# Redesigning a minibinder against an orphan protein

Let's begin with the surface our binder covers. The target, an orphan protein, presents a mostly helical face, with a strip of hydrophobic side chains bordered by polar and acidic ones. Along it lie the two helices of a 65-residue minibinder.

Here is the target: MTTIKDQDHSKNQQLLRNIVLHAVDQANFTIKNLAKRPTVAMLMECENCLTDFMPVVQMIAVDHIEYAPVYDQMATALDAAQIHGEPVLIELN

And here is the starting binder: MSEEKIKIIIKVIEKLMSTFSRLVDEIQEMKEKGEGYNEDPKEFKEDLKKQIETLQKIKEELEKL

Predicted complex (target, then binder):
């Protein structure tokens, strides 16, 4: 019984981590492209997709506080890229 | 994770996959017209495709829950 519950928690934790990892990868992709300054509408759509996905990270962080800094880092890094053209990349350790 | 949260995440993922797929198509159309970026659009397109693949895998795992 305990072993089955531990397996379910591990699977759920890995899935949550994979979702947050994707959010980090998506943010880094958007940040790198913003710093290069492609002037096409496509980059604005990537920014919108990132802002659509950031609430998913926040939703996960409610129950898994270890991910709360990721949300803040994403918001800060996006602002730095948009305002200063600085590609500050995010890591999930 | 609650069933309501799972449904919300899946809807967001589906929207992202749809948008990224459209962007991939737009890049291909621009390439066929000879319109250029100031950077290499192939890398941008490949990264979008990779994101679509990752999102699909995450969606499939969420649907098993």
């Amino acid at each position: 019984m305990t072993t089955i519950k531990d397996q379910d928690h591990s699977k759920n934790q890995q899935l949550l981590r994979n979702i947050v990892l994707h959010a980090v990868d998506q943010a880094n992709f958007t940040i790198k492209n913003l710093a290069k300054r492609p002037t096409v509408a496509m980059l604005m759509e990537c920014e919108n997709c990132l802002t659509d996905f950031m609430p998913v990270v926040q939703m996960i962080a409610v129950d898994h506080i270890e991910y709360a800094p990721v949300y803040d880092q994403m918001a800060t890094a996006l602002d730095a890229a948009q305002i200063h053209g600085e590609p500050v990349l995010i890591e999930l350790n | 994770m609650s069933e309501e949260k799972i449904k919300i995440i899946i809807k967001v993922i589906e929207k992202l996959m749809s948008t990224f797929s459209r962007l991939v198509d737009e890049i291909q159309e621009m390439k066929e017209k000879g319109e250029g970026y100031n950077e290499d659009p192939k890398e941008f397109k490949e990264d979008l495709k990779k994101q679509i693949e990752t999102l699909q895998k995450i969606k499939e795992e969420l649907e098993k829950l």

Every structure we discuss is computed, and every binding outcome is inferred from such models rather than measured. A script makes swaps in the best design so far, which I call the template. Residues belong to the binder unless I assign them to the target.

## 1. I13T and E39I

The predicted effect of I13T with E39I on binding is strongly unfavorable. In the template, I13 on the first helix grazes target F53, and E39 in the loop rests against target K36. The variant cannot be placed reliably, so contacts cannot tell us which swap is responsible.

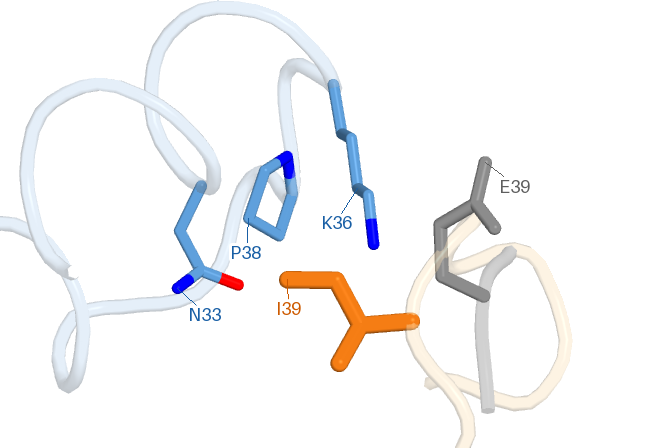
E39I near target N33, K36 and P38, overlaid on the template's pose, with the old side chain gray, the new one orange and target residues blue. These views use one predicted model apiece and draw its polar contacts as dashes; the description keeps to bonds found in a majority of the models.

## 2. E26T and F44Y

As a result of E26T and F44Y, predicted affinity is lost. T26 removes a negative charge near target E45, which sounds helpful. On the second helix, however, Y44 keeps target F29, N33 and M42 but loses target C46. Perhaps the added hydroxyl suits this largely hydrophobic patch poorly.

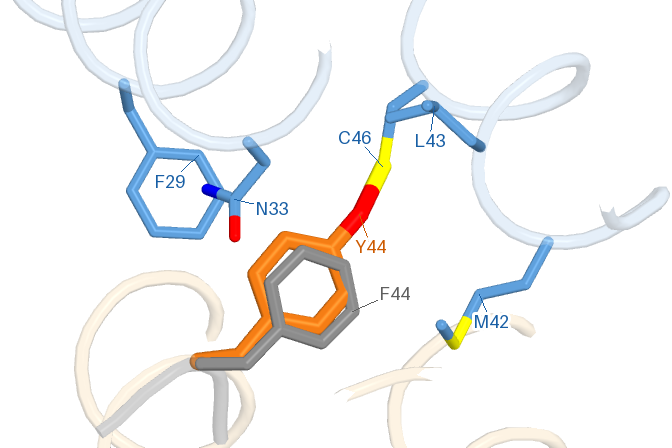
F44Y among target F29, N33, M42 and C46.

## 3. K5Q and D47G

The binder bearing K5Q and D47G outperforms the template in the prediction. Q5 stays against target M59 but gives up a salt bridge to target D63, while G47 largely lets go of target F29. Elsewhere, E43 gains a salt bridge to target K36, and Q51 a hydrogen bond to target H22. These indirect gains may outweigh the losses. We carry both swaps forward.

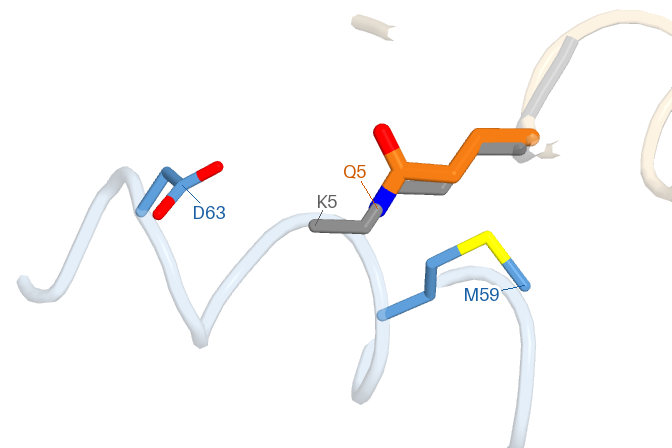
K5Q beside target M59 and D63.

## 4. K7R and Q51R

The K7R and Q51R variant may well bind less tightly than the template, according to the model. Position 7 has no lasting contact either way. R51 reaches target F29 and forms a salt bridge with target D25, but loses the hydrogen bond to target H22 and the contact with target Q26. That may be a poor trade.

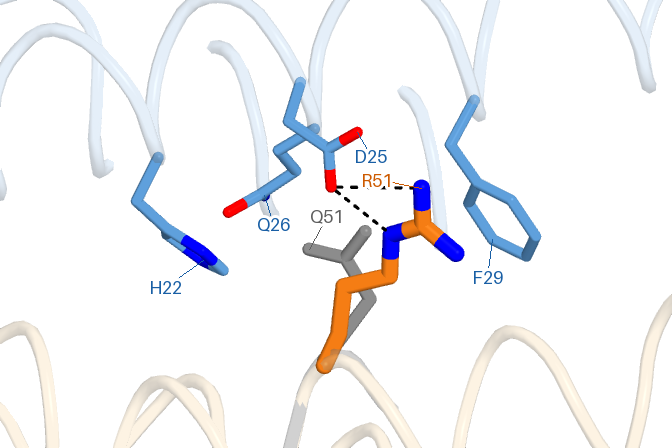
Q51R with target H22, D25, Q26 and F29.

## 5. I13M and T19E

I13M and T19E leave us a weaker predicted binder. M13 settles against target F53, but E19 puts a negative charge near target E45 and D52. Positions 16, 19 and 20 all lose target C49, suggesting that repulsion displaces this stretch of helix.

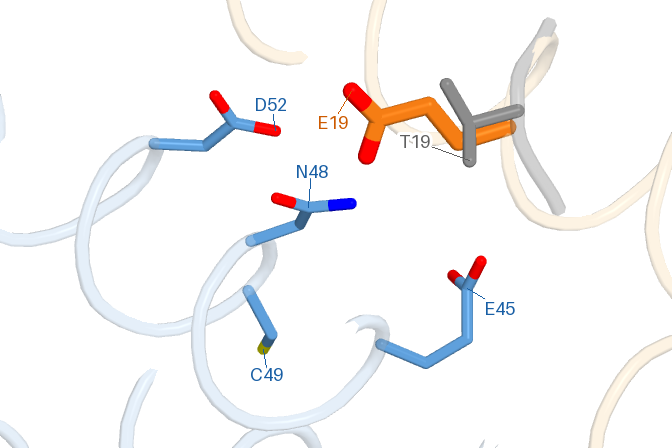
T19E near target E45, C49 and D52.

## 6. F20Q and I58D

For F20Q with I58D, the computed effect is strongly unfavorable, and no dependable arrangement emerges. In the template, F20 covers target Q26 and C49, while I58 meets target I19 and H22. Polar replacements plausibly remove a hydrophobic support from each helix.

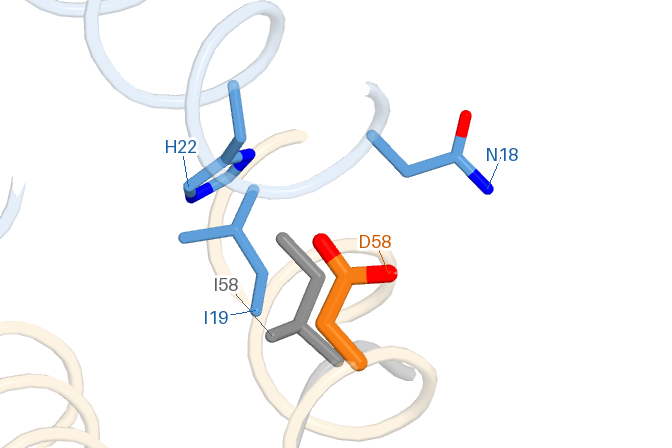
I58D with target N18, I19 and H22.

## 7. G47Y and I58Y

With G47Y and I58Y, much predicted affinity is lost. Again the binder has no reliable placement. Tyrosines might crowd the second helix, near target F29 at position 47 or target I19 and H22 at position 58, but we cannot separate the two.

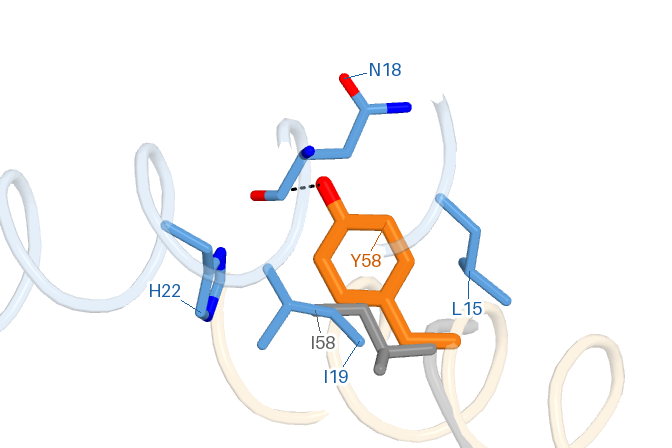
I58Y with target L15, N18, I19 and H22.

## 8. L16N and T19V

The binder bearing L16N and T19V far outperforms the template in the model. L16 lies against target C49 and F53; N16 keeps the former, releases the latter and forms a hydrogen bond to target Q26. V19 retains threonine's contact with target C49, with a methyl replacing the hydroxyl. Meanwhile, Q51 loses its hydrogen bond to target H22.

My reading is that asparagine supplies a partner for the target's amide, while valine suits the fairly nonpolar cysteine, though either could account for the gain. Both enter the template.

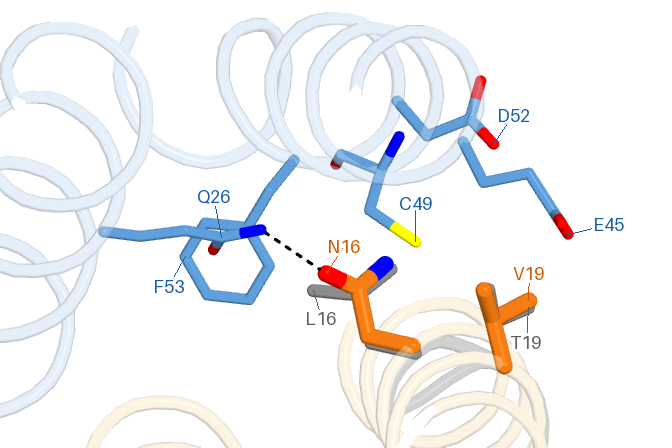
L16N and T19V facing target Q26, C49 and F53.

## 9. E3K and Q51R

The E3K and Q51R variant is expected to bind about as tightly as the template. Position 3 stays off the interface, and R51 again pairs with target D25. This time Q51 has no hydrogen bond to surrender, which may explain why arginine is now tolerated, although the accompanying swap also differs.

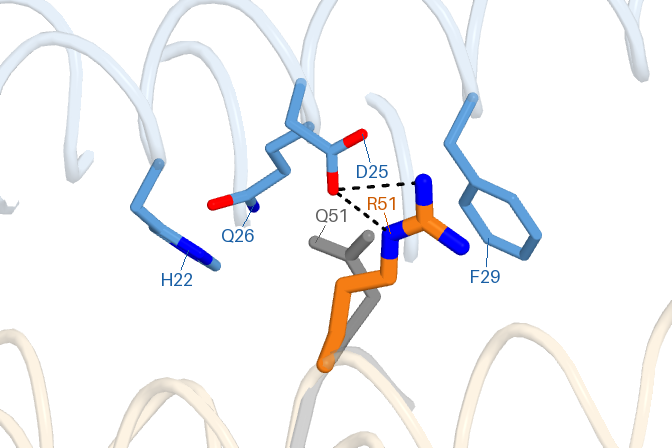
Q51R beside target H22, D25, Q26 and F29.

## 10. F20R and E61D

F20R and E61D leave a much weaker binder in the prediction. D61 still touches target L15. R20 forms a salt bridge with target E45, but R22 loses its own, and positions 16, 19 and 20 all part from target C49. Disrupted central packing seems the likelier cause.

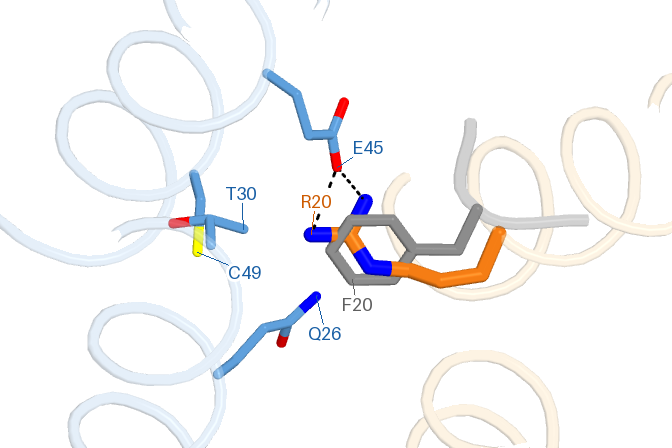
F20R among target Q26, T30, E45 and C49.

## 11. I27H and E43Q

The modelled effect of I27H with E43Q is essentially null. H27 loosens the contact with target M42, and Q43 drops the salt bridge to target K36. D40 picks up that lysine, possibly compensating.

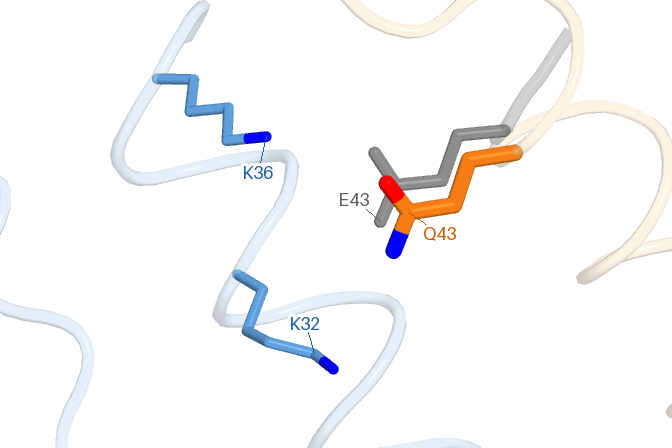
E43Q near target K32 and K36.

## 12. I58L and K64E

With I58L and K64E, predicted affinity is neither appreciably gained nor lost. L58 keeps target I19 and H22 and adds target N18, while position 64 makes no lasting contact. Unlike aspartate or tyrosine, leucine preserves both size and hydrophobicity, which probably suffices.

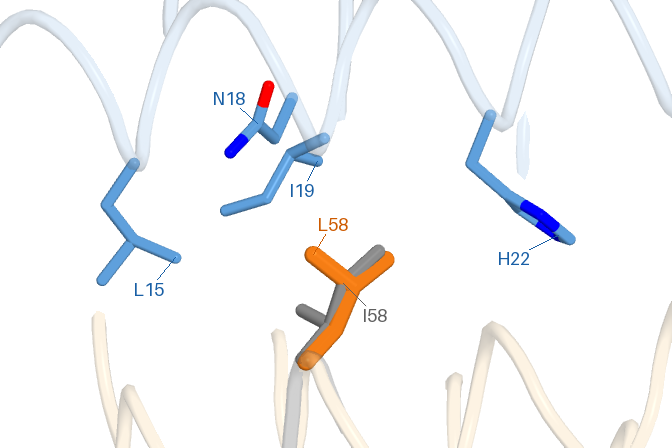
I58L beside target L15, N18, I19 and H22.

## 13. V19R and R22H

The binder bearing V19R and R22H is computed to underperform the template. R19 keeps target C49 and forms salt bridges with target E45 and D52. Yet H22 on the binder loses target E45, and N16 loses its hydrogen bond to target Q26. The new charge pairs apparently fail to cover those costs.

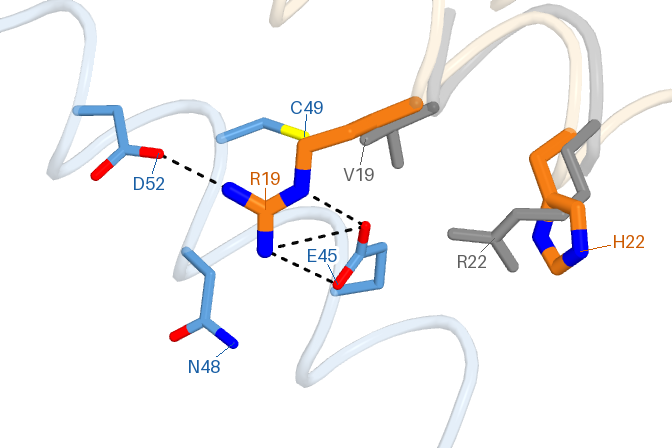
V19R and R22H with target E45, C49 and D52.

## 14. K15W and F20Y

By prediction, the K15W and F20Y variant may well bind as tightly as the template. W15 replaces a salt bridge to target D52 with a hydrogen bond. Y20 hydrogen-bonds to target Q26 and keeps target C49, suggesting that an aromatic ring preserves the packing here.

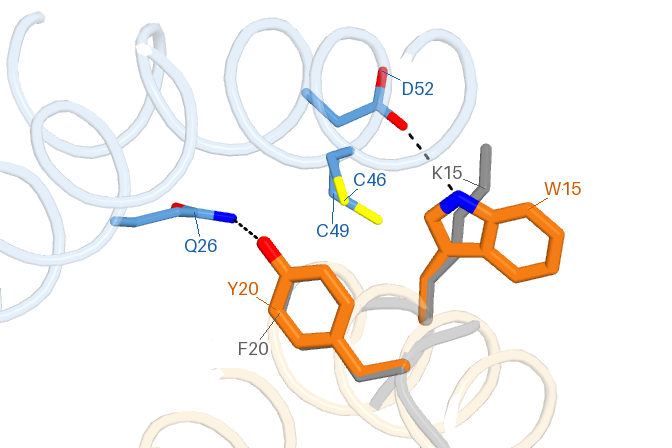
F20Y and K15W with target Q26, C46, C49 and D52.

## 15. Q28N and Q51F

Q28N and Q51F leave about an equally good predicted binder. Position 28 remains off the interface. F51 keeps target H22 and Q26 and spreads onto target D25 and F29, but the broader contact brings no evident benefit.

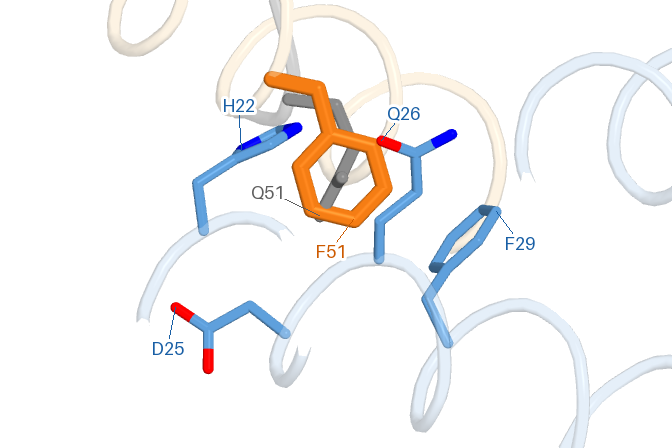
Q51F with target H22, D25, Q26 and F29.

## 16. R22A and L62M

For R22A with L62M, the predicted effect is roughly null. M62 takes over leucine's contact with target L15. A22 abandons the salt bridge to target E45, so that pair looks dispensable. The template stays as it is.

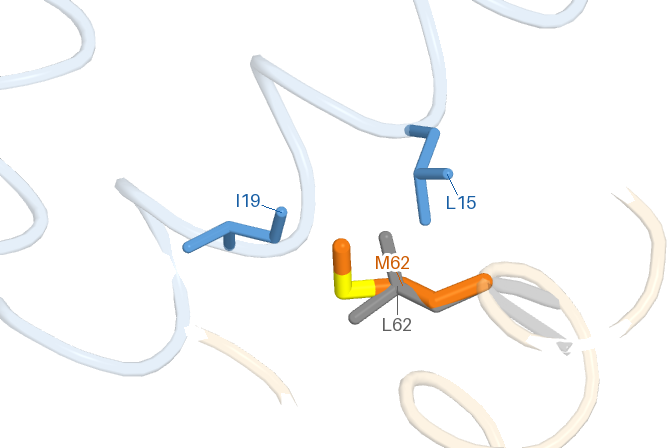
L62M beside target L15 and I19.

## What this target wants

Our best design carries K5Q, L16N, T19V and D47G, and is predicted to bind far better than the start.

Here is its sequence: MSEEQIKIIIKVIEKNMSVFSRLVDEIQEMKEKGEGYNEDPKEFKEGLKKQIETLQKIKEELEKL

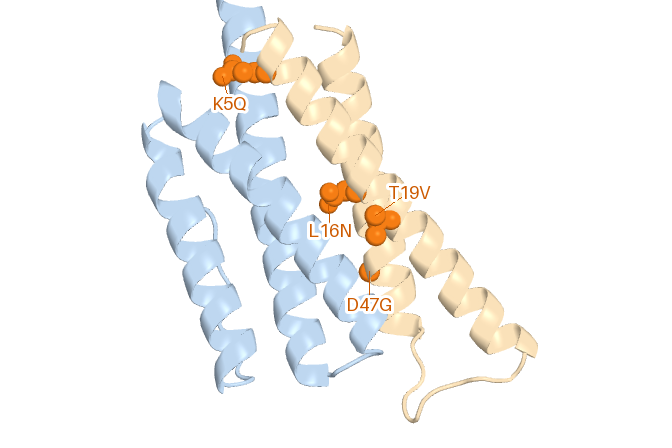
The final complex, with the target pale blue, the binder pale orange and side chains that differ from the start as orange spheres.

So what do the predictions favor? On the first helix, they favor a close fit around target Q26 and C49: a hydrogen-bonding asparagine at 16 together with a small nonpolar residue at 19, and an aromatic ring at 20. On the second, they favor phenylalanine at 44, against target F29, M42 and C46, and isoleucine or leucine at 58, against target I19 and H22. Positions 22, 43 and 51 appear more forgiving in the final design.

The predictions argue against either charge at 19, glutamine or arginine at 20, and aspartate or tyrosine at 58. Because the swaps come in pairs, each preference is an inference. Still, one pattern recurs: new salt bridges do not rescue predicted binding when the central packing or hydrogen bonding is lost.